Nanobody mutations against an elongation factor G domain

A leucine on a strand of the target sits in the middle of this site, offering both its backbone and its side chain to a binder. The target is an elongation factor EFG domain-containing protein from Eubacteriales, and the binder is a nanobody. Every structure and outcome here is a model's prediction, not an experimental result.

Target sequence: MAFKIAGSMAFKDAMKKAGGILLEPIMKVIVVVPEDYMGDVIGNINSRRGRIEGMEARSGAQEIRAFVPLSEMFGYATDLRSRTQGRGNYSMEFDHYEQCPKSIQDKVIADAK

Starting nanobody: QLQLVESGGGLVQAGGSLRLSCTASGFTDSMGWFRQGPGKEREFVASISGSGRSTYYADSVKGRFTISRDNAKNTLYLQMNSLKSEDTAVYYCAASIERLSGGFILFIYWGKGTRVTVSS

The two are predicted to dock like this:
């Protein structure tokens, strides 16, 4: 993940003083790939803090539905193309916000330096 | 320096309704409500964008709670209907004043909270 948050010294100070809470956008992601690539694609989604919602067969391909944090989707188009030899496609749309896990919040704050 | 002052908490019977208000002393972008029940960590309840056009809710309150804001009055509201005993908590108004890249919402300004008790 190569996502960075642009921040200020006021931002960092406020986080320390107020015990700030960070919400992250969660995307509904739909991936369509040939069956031969399913395992690799599912594994990759899981490694991106993704949560598989469901899967459906479609004319020689598989449609995989998942929820994935937006911050974990940077570079996905290139990664999916590489993993599926150009045969995978995906779409995503905003779905909801979730409170970040503490470890993710700490990393986001540290990277704002 | 930004101050958030909640009001409207109280004792209410299960199935009842209550409306919380929060007045901000200055500029806010996204605003939200969080709550902390006995022995629990503070949890997200609802948020609303700076313009008031986008709202988001925790699953546990969808369909029962409505967040709104009146930007002319710098006031945030939470209409709570069909209250349950598990809604008993101290409710905190929260605000963000900056947009963050990547779509994150950061709540760093907090009120002191208003207590809601739902009796069975």
């Amino acid at each position: 993940m190569a996502f960075k948050i642009a921040g200020s010294m006021a931002f960092k100070d406020a986080m320390k003083k107020a015990g700030g809470i960070l919400l992250e956008p969660i995307m509904k992601v739909i991936v369509v790939v040939p069956e031969d690539y399913m395992g690799d694609v599912i594994g990759n989604i899981n490694s991106r803090r993704g949560r598989i919602e469901g899967m459906e067969a479609r004319s020689g391909a598989q449609e995989i539905r998942a929820f994935v944090p937006l911050s974990e989707m940077f570079g996905y188009a290139t990664d999916l193309r590489s993993r599926t030899q150009g045969r995978g496609n995906y779409s995503m749309e905003f779905d909801h916000y979730e409170q970040c896990p503490k470890s993710i919040q700490d990393k986001v704050i540290a990277d704002a330096k | 320096q930004l101050q958030l002052v909640e009001s409207g908490g109280g004792l209410v019977q299960a199935g009842g309704s209550l409306r919380l208000s929060c007045t901000a002393s200055g500029f806010t972008d996204s605003m939200g409500w969080f709550r902390q029940g006995p022995g629990k960590e503070r949890e997200f309840v609802a948020s609303i964008s700076g313009s008031g056009r986008s709202t988001y809710y925790a699953d546990s309150v969808k369909g029962r709670f409505t967040i709104s804001r009146d930007n002319a009055k710098n006031t945030l509201y939470l209409q709570m209907n069909s209250l349950k005993s598990e809604d008993t908590a101290v409710y905190y108004c929260a605000a963000s004043i900056e947009r963050l890249s990547g779509g994150f919402i950061l709540f760093i300004y907090w009120g002191k909270g208003t207590r809601v008790t739902v009796s069975s």

Numbering is sequential along each chain, not by an antibody scheme. That leucine is target Leu23. At the start, binder Ile105 and Phe107 form backbone hydrogen bonds with target Leu23 and Ile21, respectively, while binder Tyr56 rests against target Phe94 and Tyr97.

Step 1. When isoleucine 105 to lysine and phenylalanine 107 to glutamine are modeled, the complex is strongly destabilized. The old residues pair with the target strand and cover target Tyr97 and Leu23, whereas the mutant cannot be placed reliably. Polar side chains probably suit this hydrophobic surface poorly. The starting design stays.

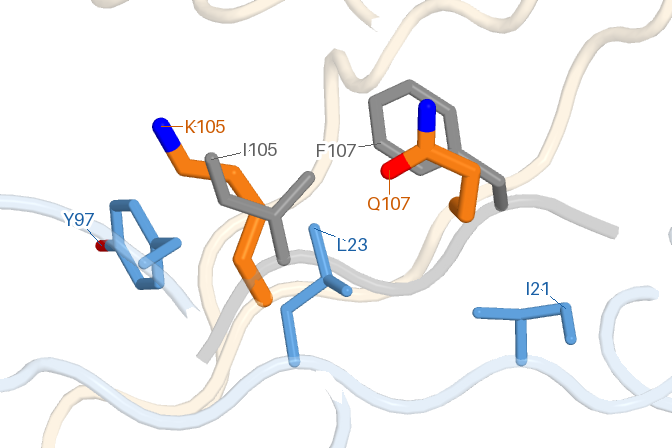
Isoleucine 105 to lysine and phenylalanine 107 to glutamine, old side chains gray and new ones orange, with target Ile21, Leu23 and Tyr97 in blue. These views use one predicted model apiece and draw its polar contacts as dashes; the discussion ignores those that don't recur across predictions.

Step 2. A quick pass on glycine 102 to glutamate and phenylalanine 107 to leucine predicts weaker binding. Both positions keep their contacts, but binder Phe44 leaves target Leu23, and binder Tyr56 shifts from target Phe94 and Tyr97 to Glu98. New hydrogen bonds apparently do not repay the lost aromatic packing. Neither mutation is kept.

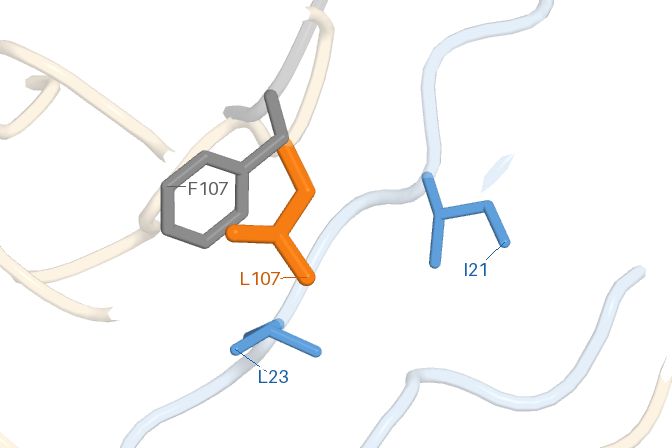
Phenylalanine 107 to leucine, with target Ile21 and Leu23.

Step 3. Once serine 101 to methionine and phenylalanine 104 to tyrosine are in the sequence, predicted affinity is higher. Binder Met101 grazes target Phe3. Binder Tyr104 keeps the ring against target Leu22, Glu24, Cys100 and Val108, losing Ser71. Its hydroxyl may suit this partly polar patch, though either mutation could be responsible. This becomes the best design so far.

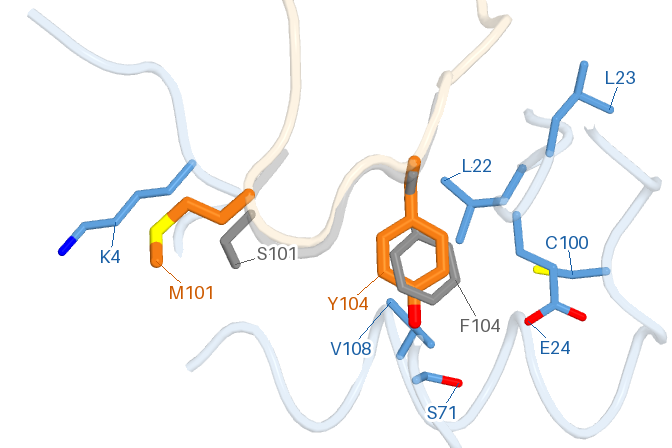
Phenylalanine 104 to tyrosine and serine 101 to methionine, with target Leu22, Glu24, Ser71, Cys100 and Val108.

Step 4. If methionine 101 to threonine and tyrosine 104 to serine are introduced, the predicted verdict for binding is severe impairment. Binder Thr101 makes no lasting contact, and Ser104 reaches only target Leu22. Serine is probably too small to replace the ring. Both are dropped.

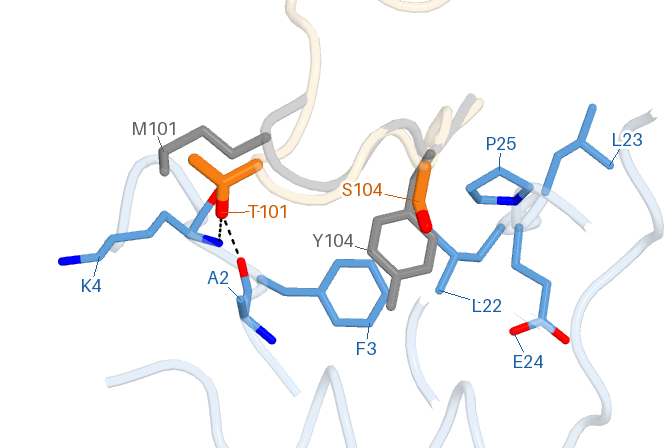
Tyrosine 104 to serine and methionine 101 to threonine, with target Phe3, Leu22 and Glu24.

Step 5. When arginine 99 to aspartate and isoleucine 108 to tyrosine are modeled, the complex is destabilized. Binder position 99 loses its light touch on target Phe3, and position 108 comes off target Met15. Binder Trp110 also loses its hydrogen bond to the backbone of target Ala18. The step 3 design stands.

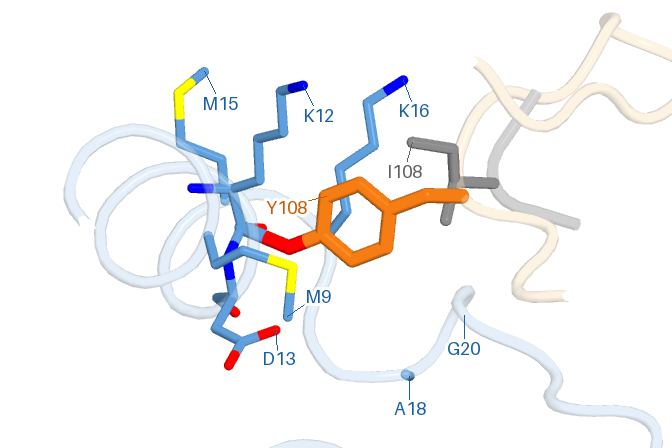
Isoleucine 108 to tyrosine, with target Met15 and Ala18.

Step 6. A quick pass on serine 54 to arginine and isoleucine 108 to lysine predicts much weaker binding. Binder position 54 stays off the target, while Lys108 trades target Met15 for Ala14. A charged side chain may be a poor substitute for hydrophobic packing on this helix. Neither is kept.

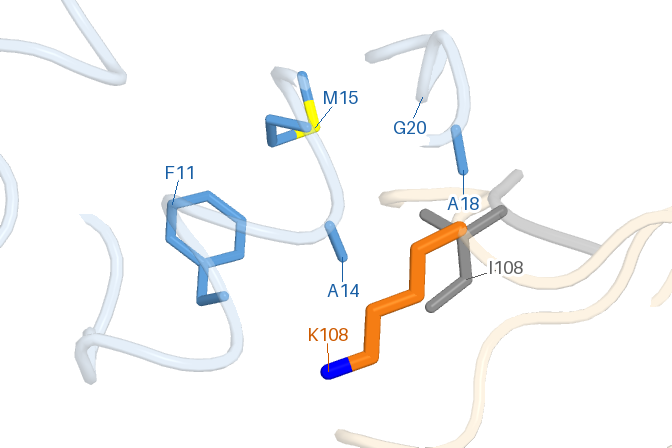
Isoleucine 108 to lysine, with target Ala14 and Met15.

Step 7. Once leucine 100 to isoleucine and tyrosine 104 to glutamate are in place, expected affinity is far lower. Binder Ile100 gives up target Ile5 and only brushes Phe3 and Leu22. Binder Glu104 loses target Cys100 and Val108 and lies against Glu24, where like charges may repel. Both are discarded.

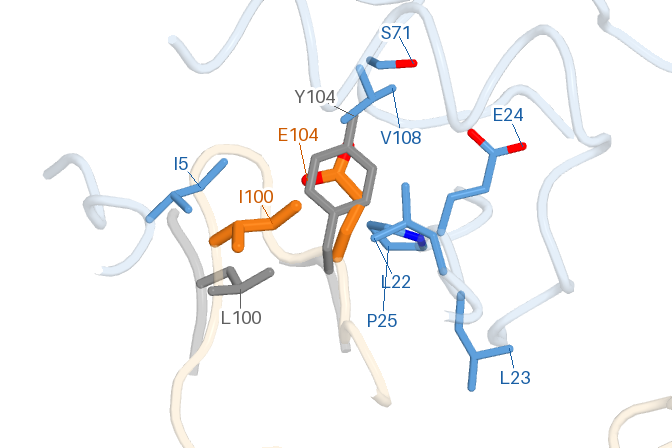
Tyrosine 104 to glutamate and leucine 100 to isoleucine, with target Ile5, Leu22, Glu24 and Val108.

Step 8. If serine 47 to asparagine and tyrosine 56 to valine are introduced, the prediction is sharply impaired binding. Binder position 47 moves its faint contact from target Leu23 to Tyr97. Binder Val56 still meets target Phe94, His96 and Tyr97, presumably with less surface than the ring. Hydrogen bonds from the binder backbone to target Tyr97 and Gln99 disappear. Neither mutation carries forward.

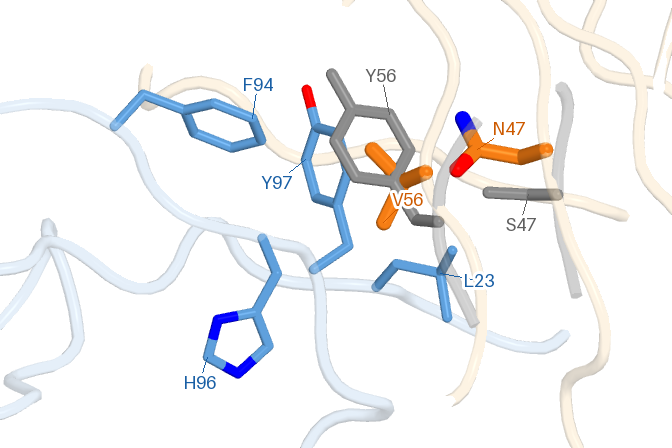
Tyrosine 56 to valine and serine 47 to asparagine, with target Leu23, Phe94, His96 and Tyr97.

Step 9. When isoleucine 105 to aspartate and phenylalanine 107 to serine are modeled, the complex is greatly destabilized. No dependable arrangement replaces the pairing with target Ile21 and Leu23. Although those hydrogen bonds belong to the backbone, they likely need hydrophobic side chains to shelter them. The step 3 design remains.

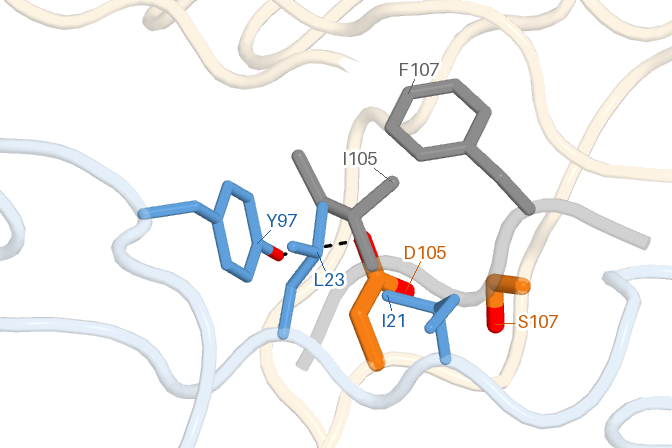
Isoleucine 105 to aspartate and phenylalanine 107 to serine, with target Ile21, Leu23 and Tyr97.

Step 10. A quick pass on tyrosine 56 to arginine and glycine 103 to proline predicts far weaker binding. Binder Arg56 keeps target His96 but loses Phe94 and Tyr97, and binder Ile108 leaves target Met15. Binder Pro103 adds packing against target Pro25 and Leu70, apparently too little to compensate. Both are dropped.

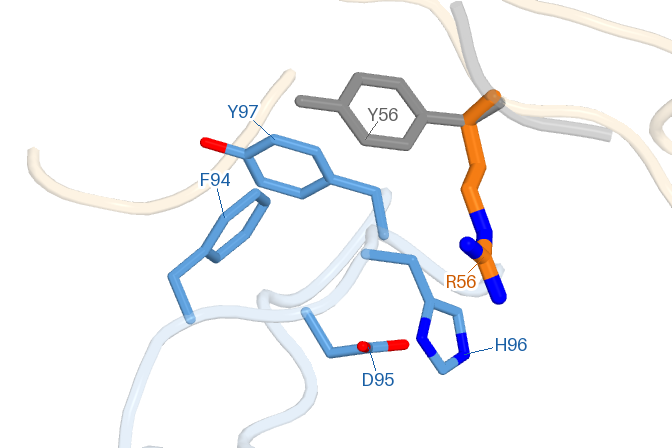
Tyrosine 56 to arginine, with target Phe94, His96 and Tyr97.

Step 11. Once isoleucine 105 to leucine and leucine 106 to valine are in the sequence, computed affinity is higher. Binder Leu105 preserves the strand pairing and the packing against target Leu23 and Tyr97. Binder Val106 keeps target Leu22 and exchanges Met15 for Phe11. Binder Leu100 also reaches target Phe11, and binder Phe34 reaches target Leu23, suggesting a closer hydrophobic fit despite some losses elsewhere. This is now the best design so far.

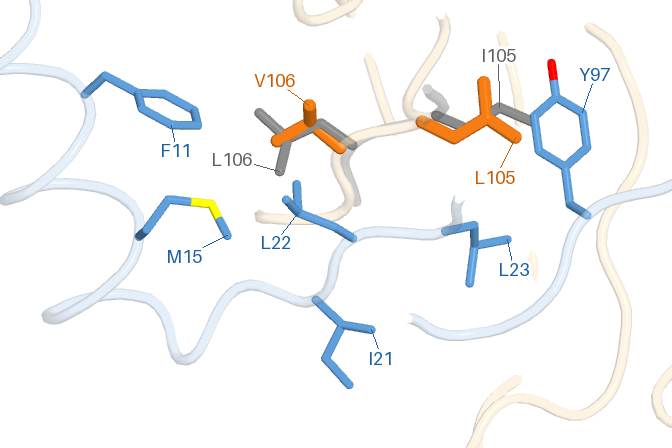
Isoleucine 105 to leucine and leucine 106 to valine, with target Phe11, Met15, Leu22, Leu23 and Tyr97.

Step 12. If methionine 31 to alanine and methionine 101 to serine are introduced, the predicted verdict for binding is improvement. Neither position holds a steady target contact before or after. Binder Arg99, however, gains packing against target Phe11 and hydrogen bonds to the backbone of target Ile5 and Lys113. The effect looks indirect, perhaps through a resettled loop. Both mutations enter the best design so far.

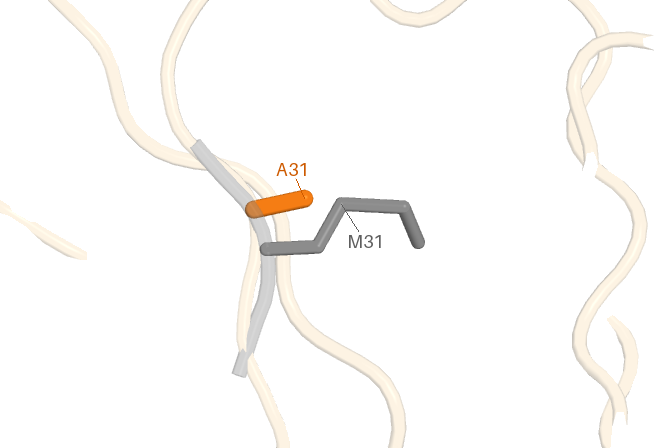
Methionine 31 to alanine, with no target residue near enough to draw.

Step 13. When isoleucine 97 to leucine and tyrosine 104 to phenylalanine are modeled, the complex is destabilized. Binder Leu97 keeps target Ile5 but loses Phe3. Binder Phe104 adds target Leu22, yet binder Arg99 loses its new contacts, which may outweigh that gain. The step 12 design stays.

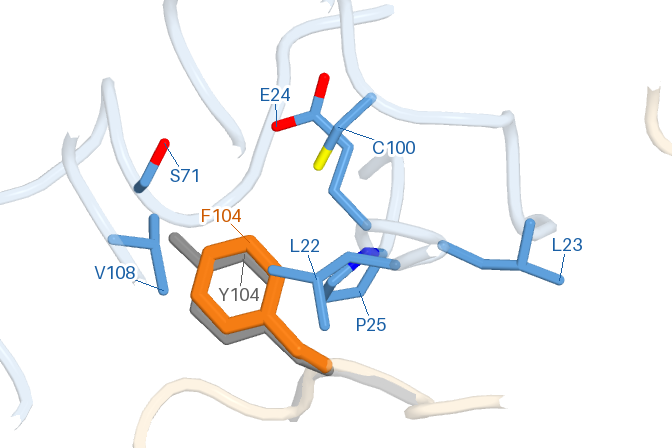
Tyrosine 104 to phenylalanine, with target Leu22, Glu24, Cys100 and Val108.

Step 14. A quick pass on tyrosine 56 to leucine and arginine 99 to phenylalanine predicts much poorer binding. Binder Leu56 holds target Tyr97 but not Phe94 or His96. Binder Phe99 still lies against target Phe11, but its ring cannot donate arginine's hydrogen bonds. Neither is kept.

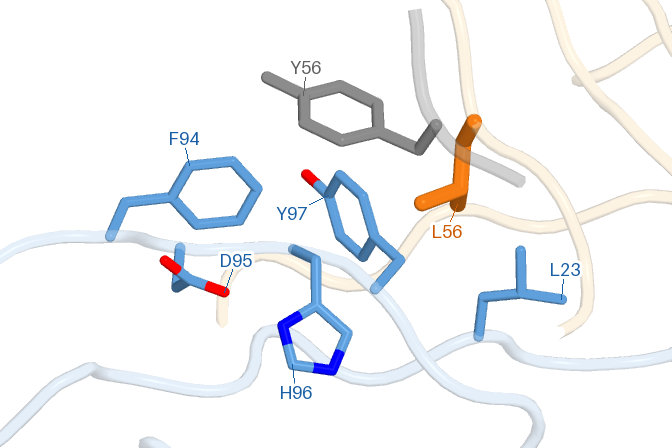
Tyrosine 56 to leucine, with target Phe94, His96 and Tyr97.

Step 15. Once threonine 28 to isoleucine and tyrosine 104 to phenylalanine are in place, predicted affinity is far lower. Binder position 28 loses its packing and hydrogen bond with target Met1. Binder Phe104 and Arg99 behave as in step 13, so the larger drop hints that the threonine matters. Both are discarded.

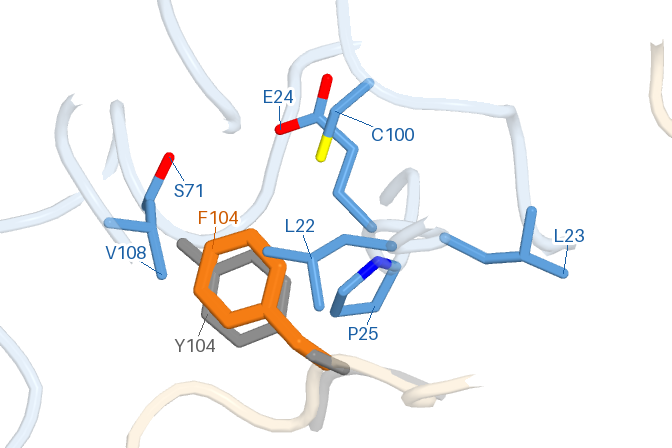
Tyrosine 104 to phenylalanine, among target Leu22, Glu24, Cys100 and Val108.

Step 16. If tyrosine 104 to tryptophan and leucine 105 to glutamate are introduced, the modeled verdict for binding is severe impairment. Binder Trp104 adds target Leu22 and Leu23, while binder Glu105 keeps the strand pairing and gains a hydrogen bond to target Tyr97. Burying a charge may cost more than these contacts return, and binder Arg99 loses its hydrogen bonds too. Neither mutation carries forward.

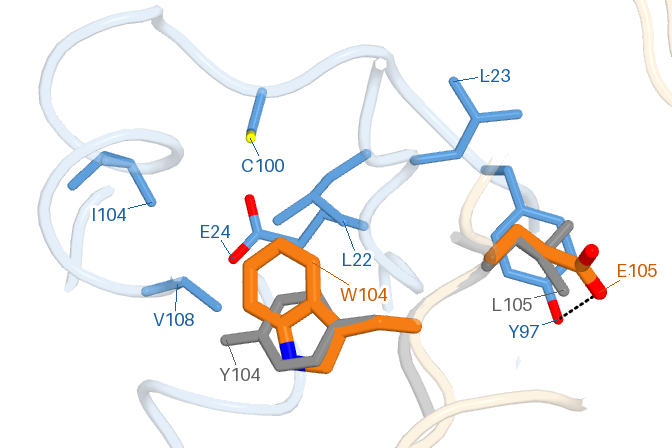
Tyrosine 104 to tryptophan and leucine 105 to glutamate, with target Leu22, Leu23, Glu24 and Tyr97.

Step 17. When tyrosine 56 to methionine and tyrosine 109 to valine are modeled, the complex is strongly destabilized. Binder Met56 keeps the tyrosine's partners, but Val109 no longer reaches target Phe3, and binder Arg99 lets go of target Ile5, Phe11 and Lys113. Either missing ring could be the cause. Both mutations are dropped.

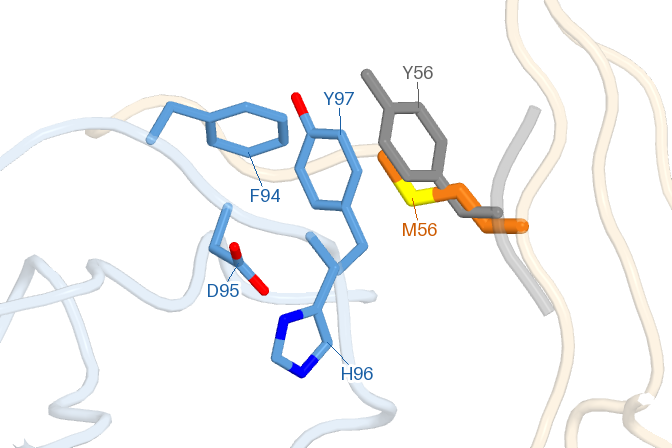
Tyrosine 56 to methionine, with target Phe94, His96 and Tyr97.

The best design overall comes from step 12. Its interface is modeled with confidence, and it is predicted to bind far better than the start. It carries Ala31, Tyr104, Leu105 and Val106, with position 101 back to serine.

Final nanobody: QLQLVESGGGLVQAGGSLRLSCTASGFTDSAGWFRQGPGKEREFVASISGSGRSTYYADSVKGRFTISRDNAKNTLYLQMNSLKSEDTAVYYCAASIERLSGGYLVFIYWGKGTRVTVSS

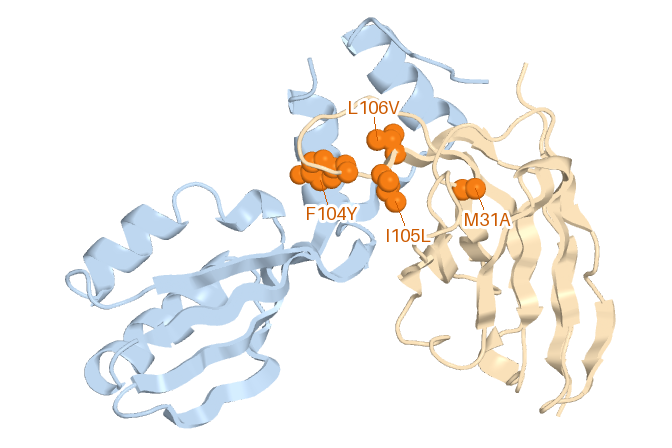
The final complex, target pale blue and binder pale orange, with side chains that differ from the start as orange spheres.

The predictions favor a binder that pairs its backbone with target Ile21 and Leu23 and surrounds that pairing with hydrophobic side chains, here binder Leu105, Val106 and Phe107. They favor tyrosine at binder position 104, against target Glu24, Cys100 and Val108, and at binder position 56, against target Phe94, His96 and Tyr97. Toward the target's amino terminus, they favor hydrogen bond donors at binder Thr28 and Arg99, with hydrophobic packing from binder Ile97, Leu100, Ile108 and Tyr109.

They disfavor charged or polar residues at binder positions 105 and 107, small or acidic ones at 104, nonaromatic ones at 56, and lysine or tyrosine at 108. Every step pairs mutations, so these preferences are inferences, firmest where different substitutions at one position agree.